# A two-helix minibinder against a Frondihabitans MarR family regulator

The target is a DNA-binding transcriptional regulator of the MarR family from Frondihabitans, and the sequence used may represent one domain of it. The site is almost entirely helical, with aromatic and aliphatic patches interspersed with charged side chains.

Target sequence: MSRESHAAAPADLVGAFGEAIRRYQAAVDDFDRAVAAALGINQTDGRCVELLMFEFADGATPAQLGAALGLTSGSVTTMVDRLVAAGHVVRTPHPSDARRVLVTTTKSLQEHAWALHEPIVRRGAELLARYSPAELSTMIDFFTRAEAVQREEERVLREG

Starting binder, 63 residues: MDPIEIAASEVAAALYEYLSAAAEYEAKRRNGEDTEETRREVLRQRYLFKRELRRLVDALDRL

In silico complex, binder last:
């Protein structure tokens, strides 16, 4: 039976958790780079594709892409040209302003992106299955309660 | 509130949502019931999770 007086263990565990998160983020970044390479595009192009798929589902103007990516209009034009040439996006007329265009992803890109991700999605489902519902619930409950305590105590300080 | 504590809580919730969507996809795939909408939702949840994870790492890097 472990002694509760091993107080250093909780601090070591919090530090180890932070390091695990950093390593996981690095692995996520590495996977994203591999996906971009398999699509024949660079990292910025990959970010553009993600924005188009998940932030701008109905399409984005080049100006919106520039603002979201921190790119000049010339850089956006060059990037979109590259994505069009790769068959990943198309330009279509803006529905309410014919002088403007919308950039949207192609079905081919969406299908290829899915194919590249399906194995990691399935492995994620397997990972979830390794933990009991009780273990998963405990992890989520802890973070949910910790968040609520912090928000409540912040409010108390502002009102006192 | 400590920005790192907020970010960690948001990452945990987002990870659970992503993995839950992945499990739902796999269940539907086994039954031949997966759809383009199910696949898109998994990828959307993964994207949201990656966003929260980046925020946490950014907060940790400021230490």
């Amino acid at each position: 039976m472990s002694r509760e007086s091993h107080a250093a263990a909780p601090a070591d565990l919090v530090g180890a958790f932070g390091e695990a998160i950093r390593r996981y983020q690095a692995a996520v970044d590495d996977f994203d780079r591999a996906v971009a390479a398999a699509l024949g595009i660079n990292q910025t192009d990959g970010r553009c594709v993600e924005l188009l798929m998940f932030e701008f589902a109905d399409g984005a103007t080049p100006a919106q892409l520039g603002a979201a990516l921190g790119l000049t209009s010339g850089s956006v034009t060059t990037m979109v040209d590259r994505l069009v040439a790769a068959g990943h996006v198309v330009r279509t007329p803006h529905p309410s302003d014919a002088r403007r265009v919308l950039v949207t992803t192609t079905k081919s890109l969406q299908e290829h992106a899915w194919a590249l991700h399906e194995p990691i999605v399935r492995r994620g489902a397997e990972l979830l299955a390794r933990y009991s519902p009780a273990e998963l619930s405990t992890m989520i409950d802890f973070f949910t309660r910790a968040e609520a305590v912090q928000r409540e105590e912040e409010r108390v300080l502002r009102e006192g | 509130m400590d920005p790192i504590e907020i970010a960690a809580s948001e990452v945990a919730a987002a990870l659970y949502e992503y993995l839950s969507a992945a499990a739902e996809y796999e269940a539907k795939r086994r039954n031949g019931e997966d759809t383009e909408e199910t696949r898109r939702e998994v990828l959307r949840q993964r994207y949201l999770f990656k966003r929260e994870l980046r925020r946490l790492v950014d907060a940790l890097d400021r230490l």

All structures and outcomes described here are computed predictions, and none has been tested experimentally.

## Polar and aromatic contacts along both helices

The first variant, K50H in binder helix 2, ranks about level with the start, which remains the working design (the best so far, and the parent of each new variant). Binder Lys50 forms salt bridges with target Asp32 and Glu50. Histidine gives these up, keeps the contact with target Val28, and lies against target Tyr24 with a hydrogen bond to it. Some helix 1 packing also disappears, so the new interaction may compensate for the losses.

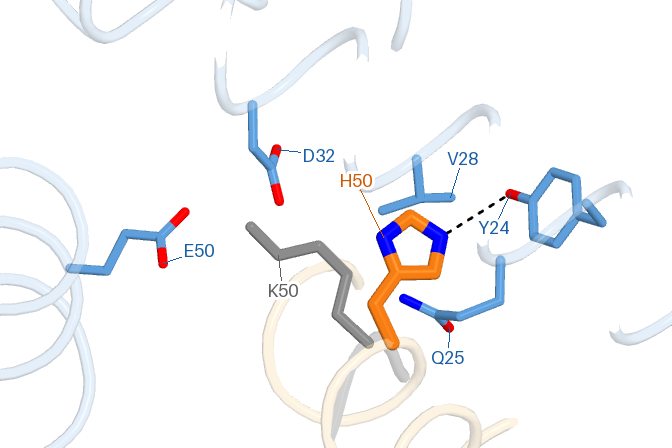
K50H with target Tyr24, Val28, Asp32 and Glu50, showing the old side chain in gray, the new one in orange and target residues in blue. Only one of the repeated predictions is pictured each time, with dashes for its possible hydrogen bonds; the text follows the consensus of the predictions, so the two can differ.

Combining S9G and Y25Q in helix 1 leaves predicted affinity about the same, and neither is kept. Binder Ser9 only grazes target Glu147, and glycine makes no lasting contact. Binder Gln25 still meets target Trp114 but lacks the tyrosine's contacts with target Val121 and Glu118, including the hydrogen bond to the latter. The contacts do not explain why these losses cost so little.

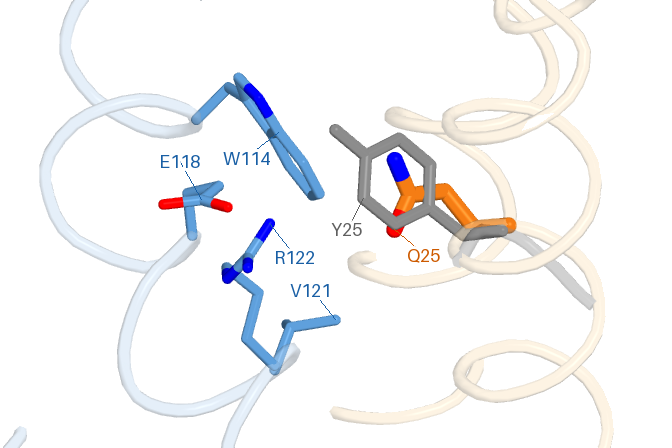
Y25Q with target Trp114, Glu118, Val121 and Arg122.

Y47H in helix 2 makes no appreciable difference to the ranking, so the tyrosine stays. Both rings sit against target Glu50, Phe54 and Glu55 and hydrogen bond to Glu55, and histidine adds a hydrogen bond to Glu50. Either polar ring appears to suit this acidic and aromatic patch.

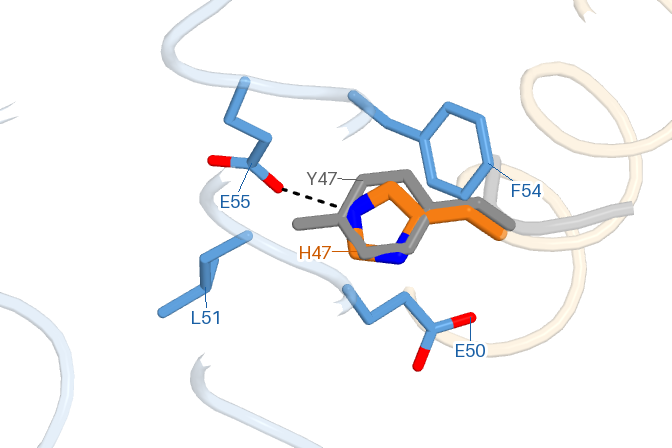
Y47H with target Glu50, Leu51, Phe54 and Glu55.

The variant carrying S9A in helix 1 and F49M in helix 2 ranks better and becomes the working design. The faint contact at binder position 9 shifts from target Glu147 to Phe143, while methionine takes over the phenylalanine's place against target Tyr24. Binder Arg46 loses its salt bridge with target Asp32. Alanine favors helices, and flexible methionine may fit the tyrosine ring more easily, but their contributions cannot be separated.

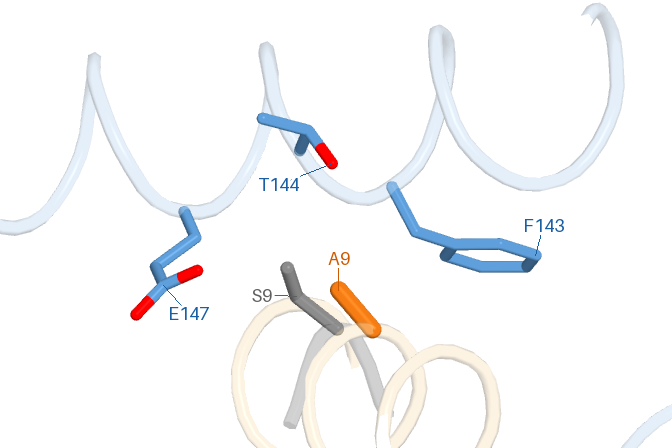
S9A with target Phe143, Thr144 and Glu147.

With L15Q in helix 1 and R44K in helix 2, predicted affinity holds steady, and the pair is set aside. Glutamine preserves the leucine's contact with target Tyr24 and adds a hydrogen bond, while lysine rests against target Phe54 as arginine does. Binder Val42 also reaches target Trp114. The new hydrogen bond may only repay the cost of taking an amide out of water.

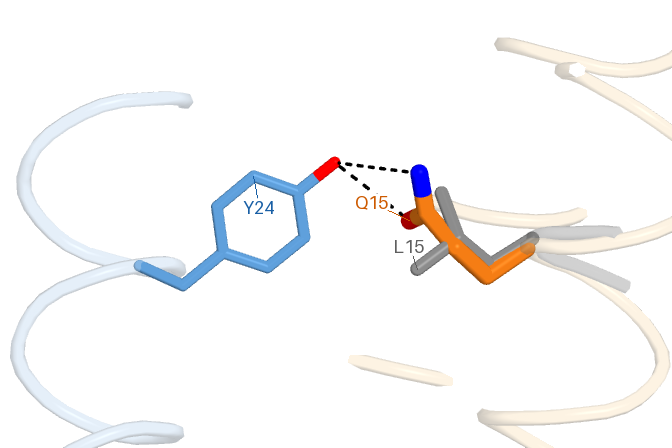
L15Q with target Tyr24.

R39Q, early in helix 2, ranks alongside the working design and is not adopted. Arginine and glutamine both lie against target Trp114, and binder Val42 again gains contact with that ring. A positive charge seems unnecessary at this position.

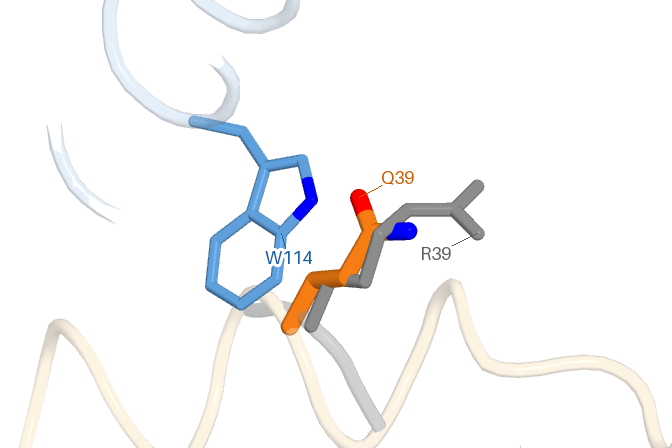
R39Q with target Trp114.

## The first turns of helix 1

Predicted affinity rises with E5I, which is carried forward. Binder Glu5 touches target Gln150 in the starting complex but has no consistent partner in the working design, whereas isoleucine brushes target Phe142. A nonpolar side chain may suit these surroundings better, although so light a contact is an incomplete explanation.

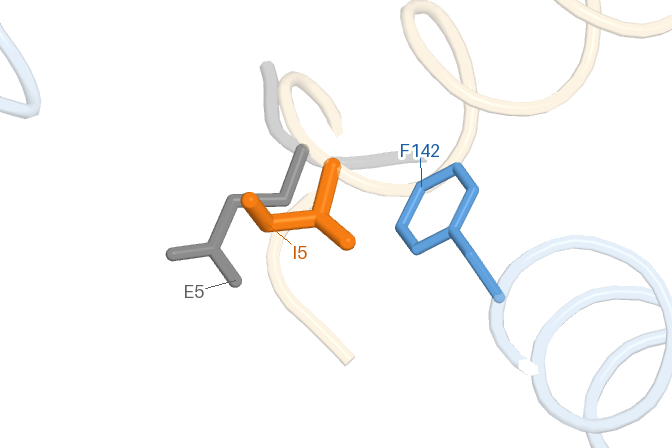
E5I with target Phe142.

The V11L variant is expected to be a stronger binder and becomes the working design. Binder Val11 has no stable target contact, while the longer leucine just reaches target Ile21. Binder Leu60 also settles against that isoleucine, and binder Leu19 loses contact with target Leu127. The gain may reflect better packing around target Ile21, leucine's greater helix propensity, or both.

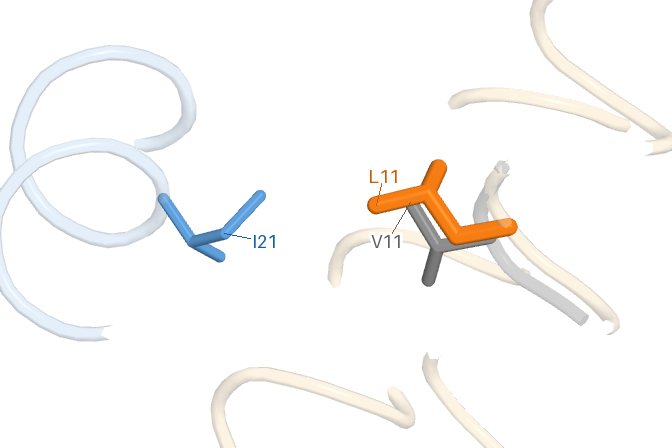
V11L with target Ile21.

## Around target Trp114 and Arg122

E26Q in helix 1 together with R39L in helix 2 ranks worse and is dropped. Binder Gln26 stays against target Ala125 but cannot form the glutamate's salt bridge with target Arg122. Binder Leu39 retains contact with target Trp114 and adds Val121. Salt bridges appear from binder Arg29 to target Glu118 and from binder Arg46 to target Asp32, without rescuing the variant. Either mutation could be responsible.

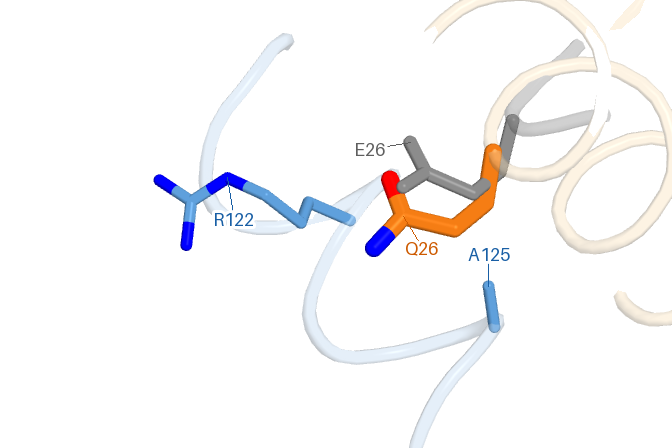
E26Q with target Arg122 and Ala125.

With R39L alone, predicted affinity also falls, so the arginine is retained. Leucine again contacts target Trp114 and Val121, but the tryptophan now meets binder Arg40 and loses binder Tyr25. A branched hydrophobic side chain may disturb the packing around this ring. Because R39L is unfavorable by itself, the effect of E26Q remains unresolved.

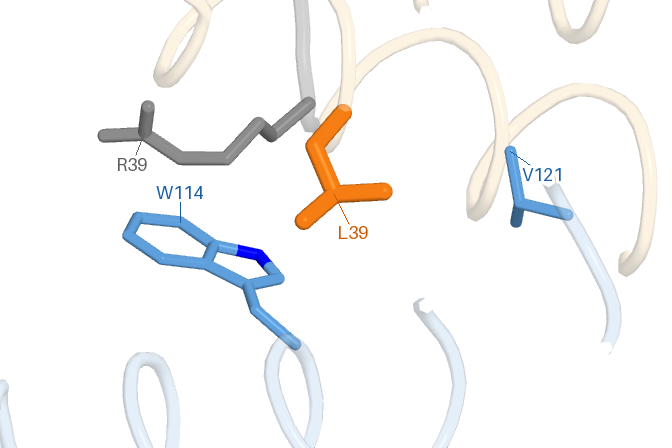
R39L with target Trp114 and Val121.

R39Q, made this time in the updated working design, again ranks about the same and is not kept. Contact with target Trp114 persists, while binder Arg54 loses its salt bridge with target Asp29. Binder position 39 seems to prefer a flexible chain with a polar tip, charged or neutral, over leucine.

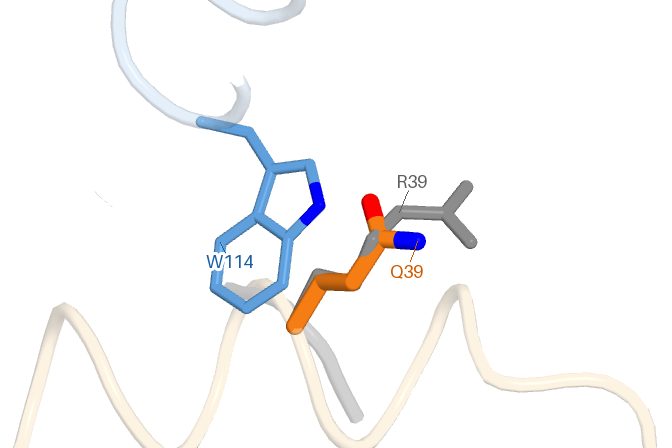
R39Q beside target Trp114.

## Along helix 1 and beside target Phe54

I6E, near the binder's N-terminus, leaves predicted affinity essentially unchanged, and the isoleucine stays. The mutation gives up packing against target Gln150 and puts a negative charge near target Glu147. Binder Asp2 picks up the contact with that glutamine, which may offset an otherwise unfavorable exchange.

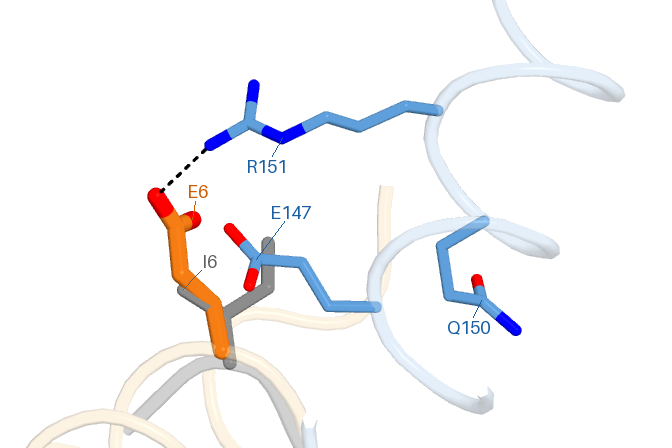
I6E with target Glu147, Gln150 and Arg151.

Pairing Y16F in helix 1 with R40Y in helix 2 gives a variant that ranks better, and both mutations enter the working design. Without its hydroxyl, the ring at binder position 16 moves from target Leu128 and Ile140 to Leu136 and Met139. Binder Tyr40 keeps the arginine's hydrogen bond to the backbone of target Met53 and adds contact with target Phe54. Both changes plausibly improve nonpolar packing, but neither is tested alone.

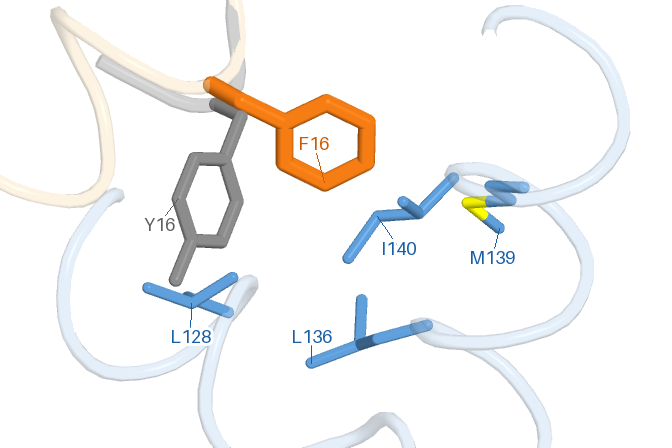
Y16F with target Leu128, Leu136, Met139 and Ile140.

A13E in helix 1 is expected to bind about as well as the working design and is not retained. Neither side chain engages the target consistently, which probably accounts for the tolerance. New contacts from binder Leu56 to target Phe17 and binder Leu60 to target Gly18 accompany the loss of packing between binder Glu26 and target Ala125.

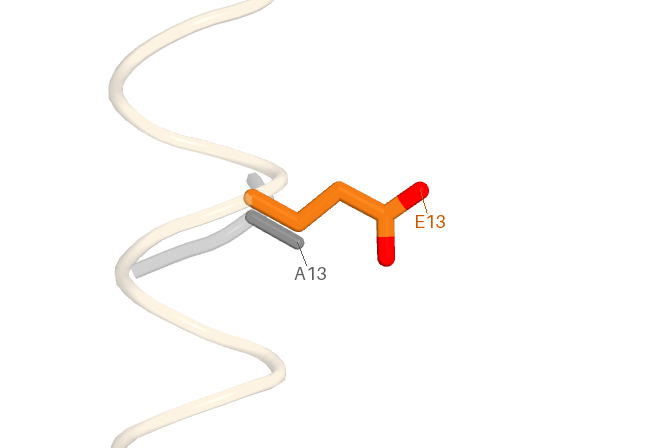
A13E, with no target residue near enough to be drawn.

## Charges around target Glu118 and Arg122

R29D in helix 1 and R51K in helix 2 together leave the ranking where it is, and the working design stands. Binder Arg29 sits close to the like-charged target Arg122. Aspartate makes a salt bridge there instead, but it lies near target Glu118, and binder Glu26 loses its own bridge to target Arg122. The charge pairing therefore seems to be relocated with little net benefit. Binder Lys51 preserves the salt bridge with target Glu55.

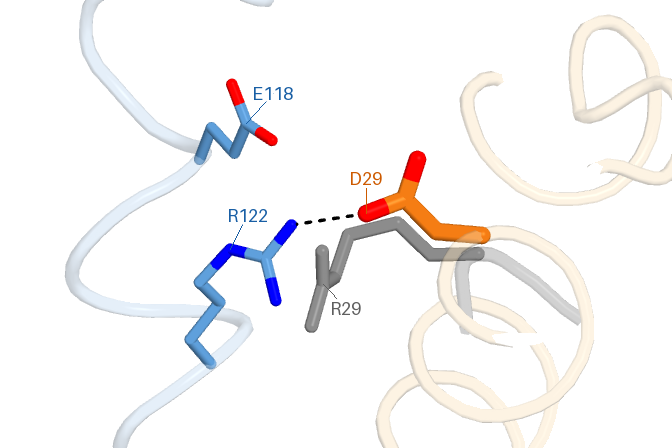
R29D with target Glu118 and Arg122.

When A13E accompanies R29D, predicted affinity is again about the same, and neither is carried forward. Binder Glu13 finds no steady partner, and binder Asp29 again replaces Glu26 in pairing with target Arg122 while sitting near target Glu118. Binder Tyr25 gains a hydrogen bond to target Arg122 but, as in the preceding variant, loses contact with target Val121. These gains and losses appear to cancel.

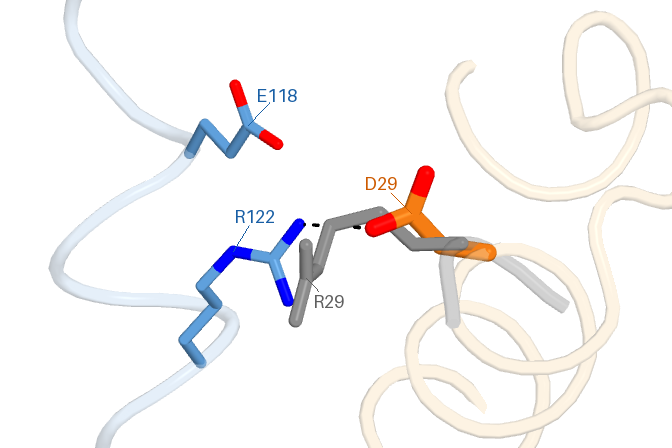
R29D beside target Glu118 and Arg122.

## The interface as a whole

The best design overall carries E5I, S9A, V11L, Y16F, R40Y and F49M. It ranks far better than the start, and its interface is predicted with confidence.

Final binder: MDPIIIAAAELAAALFEYLSAAAEYEAKRRNGEDTEETRYEVLRQRYLMKRELRRLVDALDRL

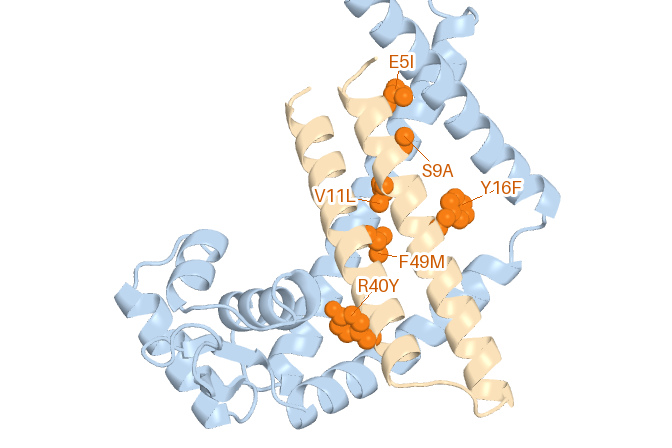
The final complex, with the target in pale blue, the binder in pale orange and side chains that differ from the start as orange spheres.

Along helix 1, the predictions favor a largely nonpolar face. In the final complex, binder Ile5 meets target Ala146, the small binder residues Ala9 and Ala12 accommodate target Phe143, and binder Phe16 lies against target Leu136 and Met139. Binder Leu19 and Ala22 continue this face across target Leu128, Ala125 and Val121, and leucine is preferred to valine at binder position 11.

On helix 2, the favored design surrounds target Phe54 with binder Tyr40, Leu43, Arg44 and Tyr47, the tyrosines supplying both ring surface and hydrogen bonds. The hydrophobic binder residues Met49, Leu53, Leu56 and Leu60 cover the patch around target Tyr24 and Ile21. Basic binder residues Lys50, Arg51 and Arg54 face the acidic target residues Asp29, Asp32, Glu50 and Glu55, while binder Glu26 and Asp61 pair with target Arg122 and Arg22, respectively.

The predictions favor keeping arginine or glutamine at binder position 39, beside target Trp114, and avoiding leucine there. Variants that add hydrogen bonds or rearrange salt bridges through polar mutations bring no predicted gain. Those expected to bind more strongly instead adjust nonpolar and aromatic side chains next to the target's hydrophobic patches.